Biochemist: The target is the bacterial cell filamentation protein Fic. Its site is largely helical and mixes greasy side chains with charged ones, so how does a nanobody cover the former without stranding the latter?

The target sequence: MNIHFLTLSEVLLILEDQIRNYGGLYGVRDLNLLSSAINMPQSSFQGEYLHKTIPAMAATYVYHICQNHPFIDGNKRVALASSLVFLAINGYAFNCPGEIVYKEIIAVAKGEIKKEELIKYYKKYSKKK

The starting nanobody: DVQLVESGGGSVQAGGSLRLSCAASGKTDSIVSMGWFRQAPGKEREGVAAGVIGVDFRYYADSVKGRFTVSLDNAENTVYLQMNSLKPEDTALYYCAAGRRLFATGRNDDREYYWGQGTQVTVSS

The predicted pose of the binder on its target:
Amino acid sequence: MNIHFLTLSEVLLILEDQIRNYGGLYGVRDLNLLSSAINMPQSSFQGEYLHKTIPAMAATYVYHICQNHPFIDGNKRVALASSLVFLAINGYAFNCPGEIVYKEIIAVAKGEIKKEELIKYYKKYSKKK
Amino acid sequence: DVQLVESGGGSVQAGGSLRLSCAASGKTDSIVSMGWFRQAPGKEREGVAAGVIGVDFRYYADSVKGRFTVSLDNAENTVYLQMNSLKPEDTALYYCAAGRRLFATGRNDDREYYWGQGTQVTVSS
Repeated sequence: MNIHFLTLSEVLLILEDQIRNYGGLYGVRDLNLLSSAINMPQSSFQGEYLHKTIPAMAATYVYHICQNHPFIDGNKRVALASSLVFLAINGYAFNCPGEIVYKEIIAVAKGEIKKEELIKYYKKYSKKK
Repeated sequence: DVQLVESGGGSVQAGGSLRLSCAASGKTDSIVSMGWFRQAPGKEREGVAAGVIGVDFRYYADSVKGRFTVSLDNAENTVYLQMNSLKPEDTALYYCAAGRRLFATGRNDDREYYWGQGTQVTVSS
């Protein structure tokens, strides 16, 4: 399976869009934390991905962008948008109302939801097209 | 294969407006992004505007921000470009593009994109 991971430039385009449309200050607060977050979905051990499915990897973008808080503003918005773009470029659709998924994102940002719980959520609502 | 059919080009005076459209047909299952590139005589092809099907995300080149609006009709696999406040510098051959990845300004991996034949936009002063 050839998995299409987001590049740094793609995530920065997403940041630009989210700031333009929803406001806030454009900027990367910590480039190392950003790089760490966007590389987590493709982390591997002994030739195998740590996150075994496309929905799990999508959730991992959300979790680590929210936890690492790499942007000045828009961290939750970019986390969500990045996960949806990642699903789309890998042939998945996400079938959950935006208001509902955003409550999950807020919970992640507050530390109220574990990574495994978010992964279960993404597996439930992500469907291969 | 994917076929892209553009329409809406033409000639207008500076300050005018045009609306381009591009419909994708064929094996569209793998299309994620649709957007517009342009190439003026003697210049390199550049990205203009793009979006991702089913995601609230739009990208614009700096030179067109605030004047151009890209929109996608997911049900019809169609991308539109509303061009307002046109300038002579916008004169170019406009290409519809579709692919699996986000489009980037200035550079891309052309091997992963499908391209239309182009539609001419001419803006006179």

Structural biologist: The structures here are computed, and each mutation's effect is inferred from a prediction, not measured. Numbering is sequential along each chain, without an antibody scheme. At the start, the binder's CDR2 lies against the target's L13, I14, D17 and L84, CDR1 meets A88 and I89, and CDR3 reaches F5, E10 and V85. Each step is compared with the baseline, the best design so far.

Biochemist: What does F57Y do in the binder's CDR2?

Structural biologist: It brings a large predicted loss. F57 rests on the target's L13, I14 and D17, whereas the tyrosine variant cannot be placed reliably. The added hydroxyl may lack room or a hydrogen-bond partner. F57 stays.

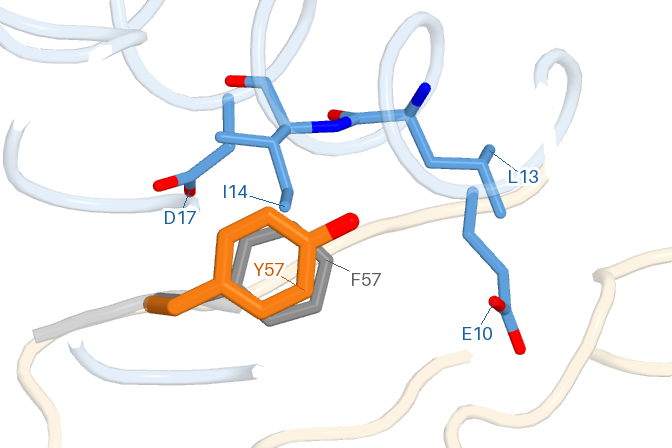
F57Y, old side chain in gray and new in orange, with the target's E10, L13, I14 and D17 in blue. Throughout, dashed lines are the polar contacts of just the one model drawn; the description keeps to bonds found in a majority of the models.

Biochemist: And F103L, in CDR3?

Structural biologist: Predicted binding is stronger, and this becomes the baseline. The ring only grazes the target's L13, and leucine makes no lasting contact, so the contacts leave the gain unexplained.

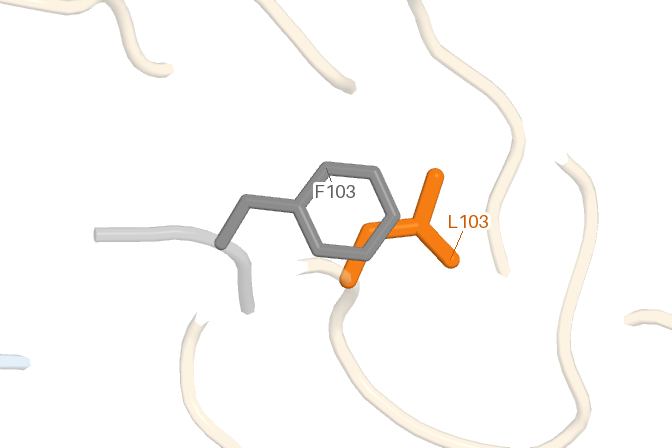
F103L, with no target residue near enough to draw.

Biochemist: What about L102I next door?

Structural biologist: The prediction is essentially unchanged. Leucine packs against the target's E10 and V85, and isoleucine does likewise while also reaching I14. These nonpolar isomers seem interchangeable here, and the baseline keeps L102.

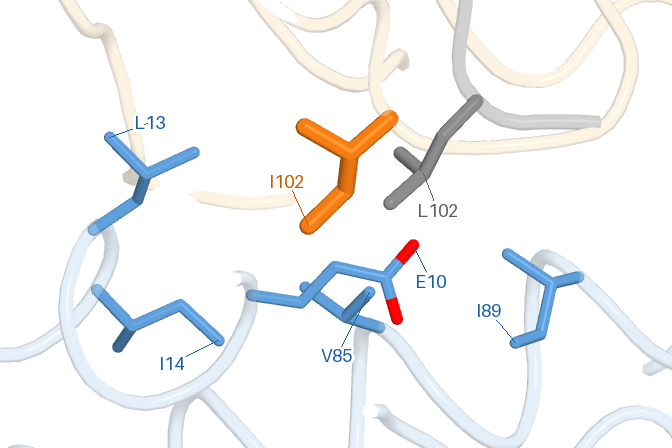
L102I with the target's E10, L13, I14, V85 and I89.

Biochemist: How does R58I fare in CDR2?

Structural biologist: It comes out level in the prediction. Either side chain just brushes the target's D17 and N21, suggesting the charge matters little. The binder's Y60 gains a backbone hydrogen bond to R20 and its L102 meets I14, without net benefit. R58 remains.

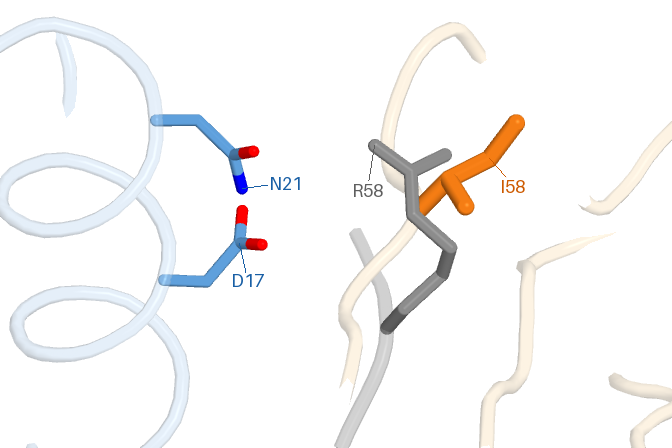
R58I beside the target's D17 and N21.

Biochemist: What happens with D56Y in the same loop?

Structural biologist: The modelled interaction gets weaker. D56 hydrogen-bonds to the target's Y22 and has a backbone hydrogen bond with Q18. Tyrosine loses these and merely skims D17, Q18, N21 and Y22. A compact acceptor apparently suits this polar spot better, so D56 is kept.

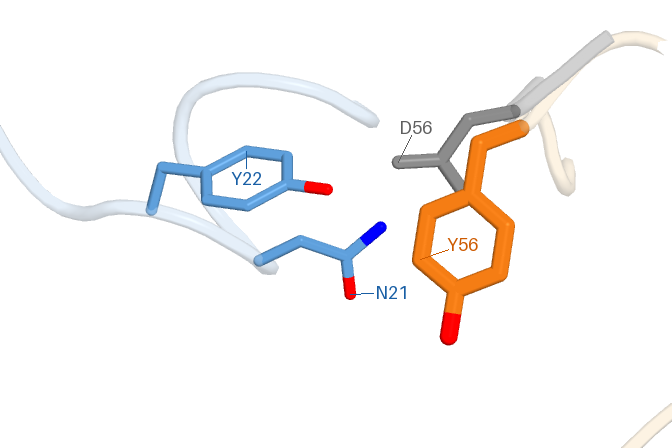
D56Y near the target's N21 and Y22.

Biochemist: And Y59L, further along CDR2?

Structural biologist: Predicted binding is about the same. Both residues lean on the target's L13, so a nonpolar surface seems sufficient, aromatic or not. The baseline retains Y59.

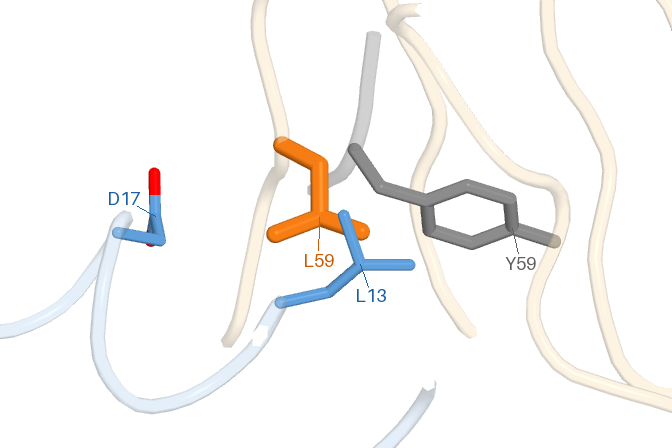
Y59L with the target's L13 and D17.

Biochemist: What does L102Q do in CDR3?

Structural biologist: It makes a far poorer predicted binder. Leucine's packing on the target's E10 and V85 gives way to an uncertain binding arrangement. Burying a polar amide against valine is probably costly, and the mutation is dropped.

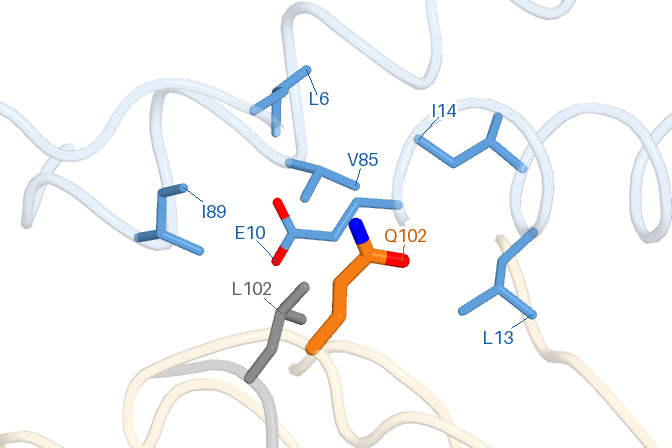
L102Q among the target's L6, E10, L13, I14, V85 and I89.

Biochemist: How about V32L in CDR1?

Structural biologist: It falls far behind in the prediction. Valine sits against the target's A88 and I89, but with leucine there is no dependable model of the complex. The longer side chain may crowd that helix. The baseline holds.

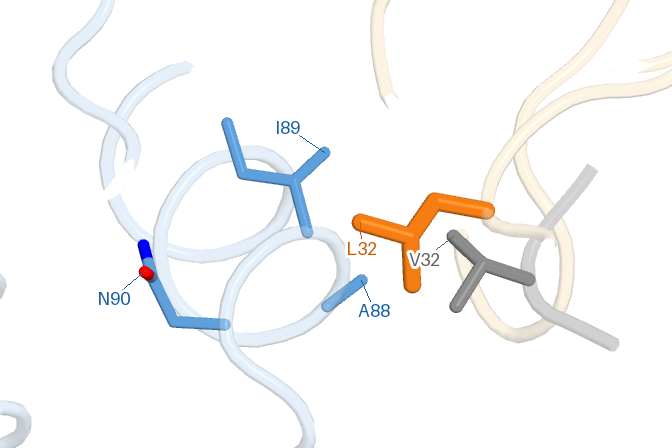
V32L beside the target's A88, I89 and N90.

Biochemist: And V32A?

Structural biologist: That gives a predicted gain and is carried forward. Alanine still contacts the target's A88 and I89, and the binder's R100 now packs against H4. Taken with the leucine result, this suggests a tight space where a smaller residue lets the binder settle better.

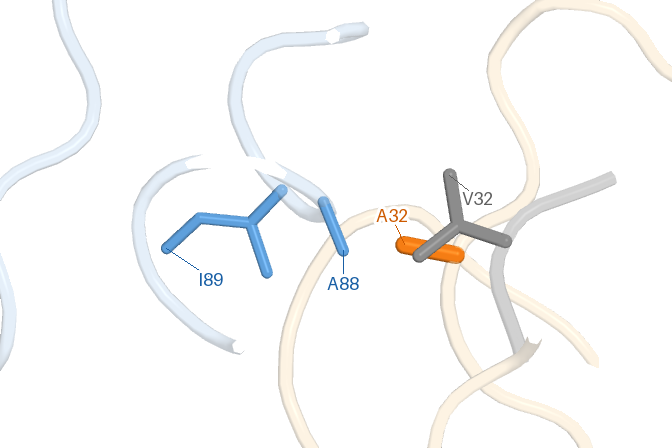
V32A beside the target's A88 and I89.

Biochemist: What does L102I do on this baseline?

Structural biologist: This time it comes out ahead in the prediction and joins the baseline. Isoleucine touches the same target residues as leucine, E10 and V85, so contacts alone don't explain it. Only V32A separates this from the earlier attempt, hinting that the fit at 102 depends on how CDR1 sits.

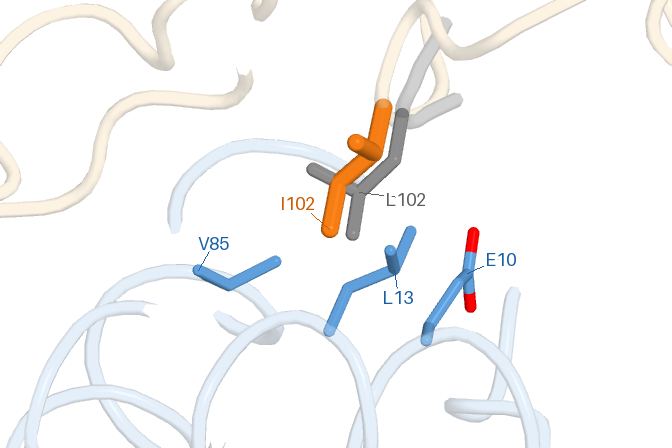
L102I with the target's E10, L13 and V85.

Biochemist: What about R101A in CDR3?

Structural biologist: Predicted binding is much weaker. R101 forms a salt bridge with the target's E10 and a hydrogen bond to the backbone of F5, while alanine hardly reaches E10 and I89. The binder's R100 also loses its hold on H4 and I89. The long, charged side chain probably anchors this stretch of loop, and it stays.

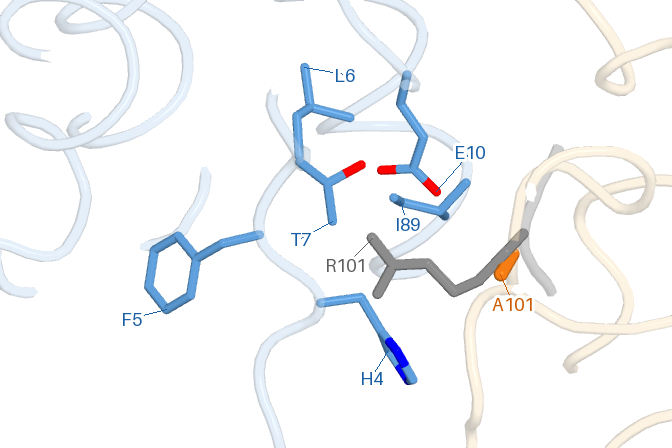
R101A with the target's H4, F5, L6, T7, E10 and I89.

Biochemist: How does F57K fare in CDR2?

Structural biologist: The result is a large predicted loss. The ring's packing on the target's L13, I14 and D17 is replaced by no trustworthy arrangement. Lysine could in principle pair with D17, but a flexible, charged chain is presumably a poor cover for leucine and isoleucine. The baseline is unchanged.

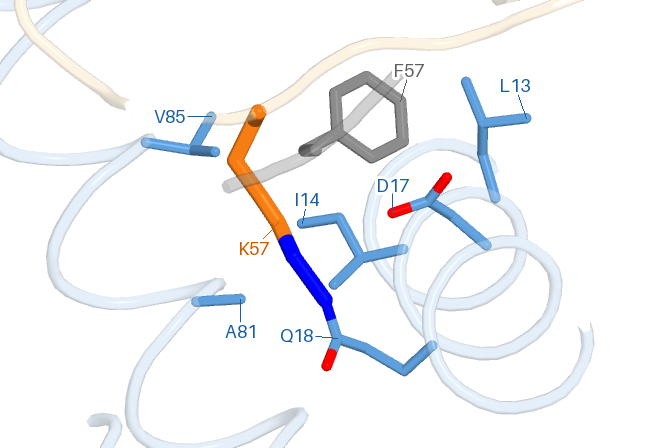
F57K among the target's L13, I14, D17, Q18, A81 and V85.

Biochemist: And F57S?

Structural biologist: The modelled interaction gets much weaker. Serine leaves the target's L13 and I14 and only glances off D17, Q18 and A81. The binder's D56 loses its hydrogen bonds with Q18 and Y22, and its A32 comes away from A88. Alongside tyrosine and lysine, this points to a need for a sizeable, wholly nonpolar group, so F57 is retained.

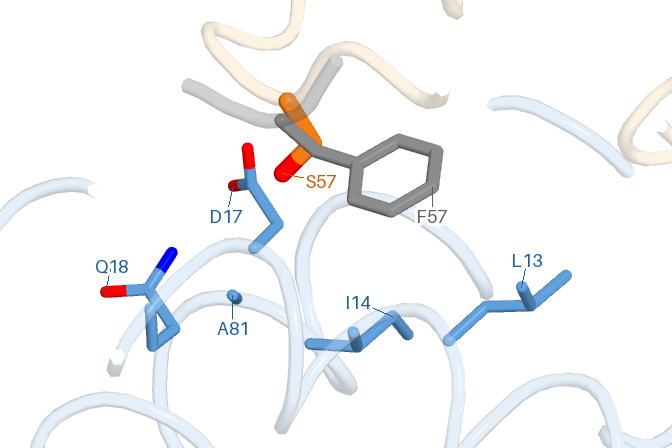
F57S with the target's L13, I14, D17, Q18 and A81.

Biochemist: What does I102N do in CDR3?

Structural biologist: It lands far behind in the prediction. Isoleucine lies against the target's E10 and V85, whereas the asparagine variant has no convincing placement. As with glutamine, an amide seems ill suited to a position where both aliphatic residues work. I102 stays.

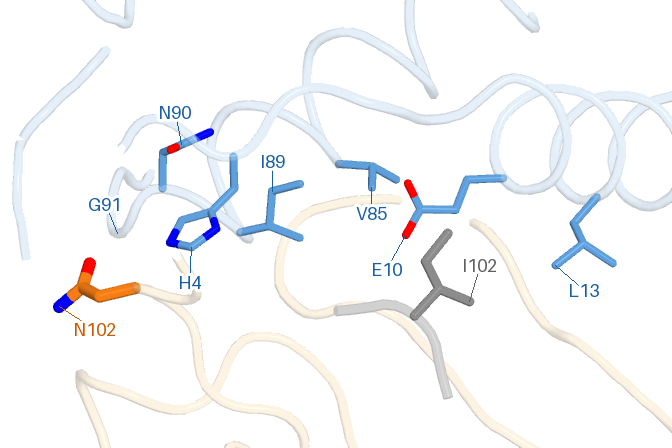
I102N laid onto the earlier design's pose, with target residues including E10, L13, V85 and I89.

Biochemist: What about V52P in CDR2?

Structural biologist: It is a much poorer predicted binder. Valine packs against the target's V85, while proline scarcely meets V85 and A88. The binder also loses the contacts of A32 with A88 and V55 with V85, plus D56's backbone hydrogen bond with Q18. Proline's constrained backbone may distort the loop, and V52 is kept.

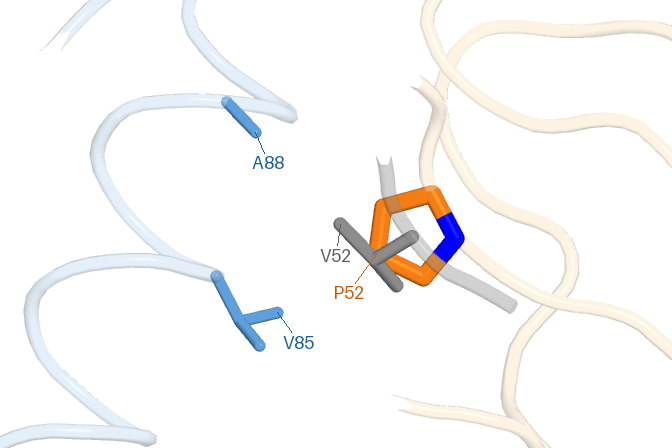
V52P near the target's V85 and A88.

Biochemist: And D29Q, in CDR1?

Structural biologist: The prediction shows no real change. Neither residue stays in touch with the target, which is probably why removing the charge matters so little. D29 remains.

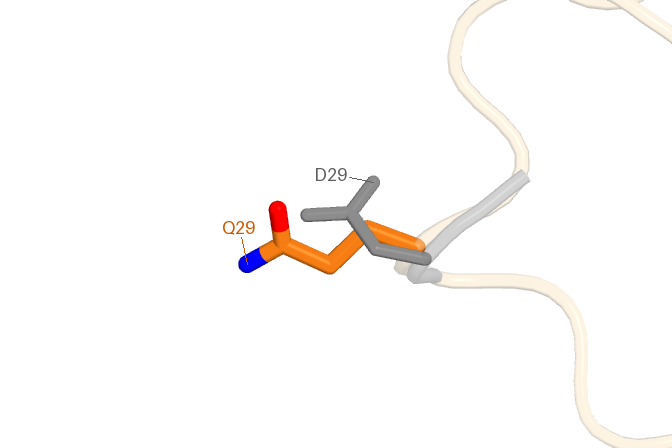
D29Q, with no target residue within drawing range.

Biochemist: What does L103F do in CDR3?

Structural biologist: Predicted binding is stronger, and the mutation is kept. Leucine has no persistent contact, but the restored phenylalanine packs against the target's E10, V85 and I89. The binder's I102 gives up E10 and V85, while its R101 gains I89. The loop appears to shift so that the ring takes over this patch, which it does not occupy in the starting design.

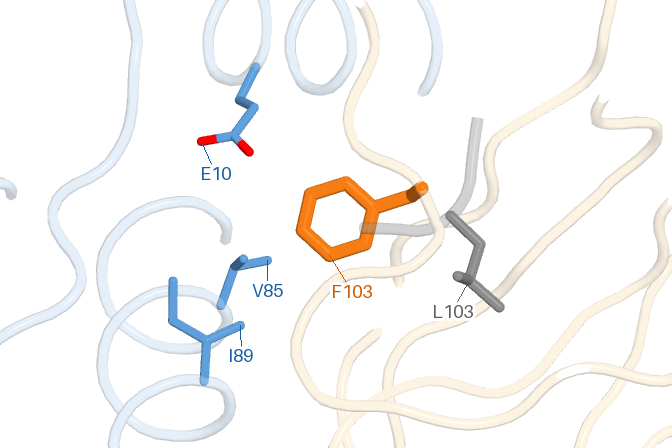
L103F with the target's E10, V85 and I89.

Biochemist: Which design is best overall?

Structural biologist: The one from that step. With position 103 back to phenylalanine, it differs from the start only by V32A/L102I, yet it is a far better predicted binder, with a confidently modelled interface.

Its sequence: DVQLVESGGGSVQAGGSLRLSCAASGKTDSIASMGWFRQAPGKEREGVAAGVIGVDFRYYADSVKGRFTVSLDNAENTVYLQMNSLKPEDTALYYCAAGRRIFATGRNDDREYYWGQGTQVTVSS

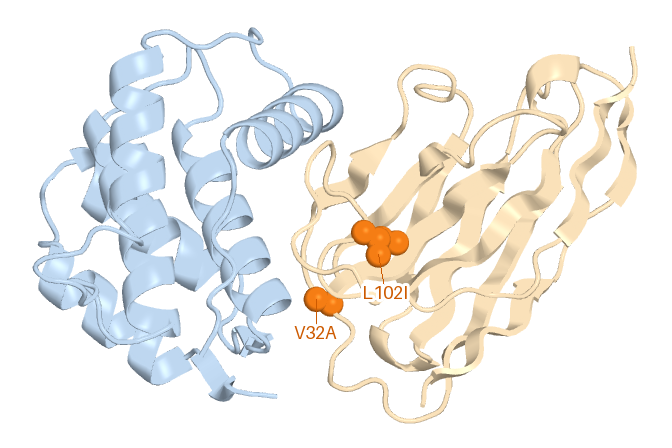
The final complex, target pale blue and binder pale orange, with the side chains changed by V32A/L102I as orange spheres.

Biochemist: So what does this target want from a binder?

Structural biologist: The predictions favor a nonpolar core flanked by polar anchors. The binder's F57 covers the target's L13, I14, D17 and V85, with V55 on L84 and V85, and a small residue at 32 fits against A88 and I89. CDR3 does best with isoleucine at 102 and phenylalanine at 103, the ring lying on E10, V85 and I89, though both preferences depend on the surrounding sequence.

For anchors, the models favor the binder's R101 holding the target's E10 and F5 backbone, and D56 bonding with Q18 and Y22. The binder's R100 also engages H4 and I89, and its framework K65 pairs with E16, though neither is mutated here. Binder positions 29, 58 and 59 tolerate the substitutions tried.

The predictions argue against polar or charged groups at 57, amides at 102, extra bulk at 32, a large ring at 56, proline at 52 and trimming R101 to alanine. Whether any of these designs really binds is unknown.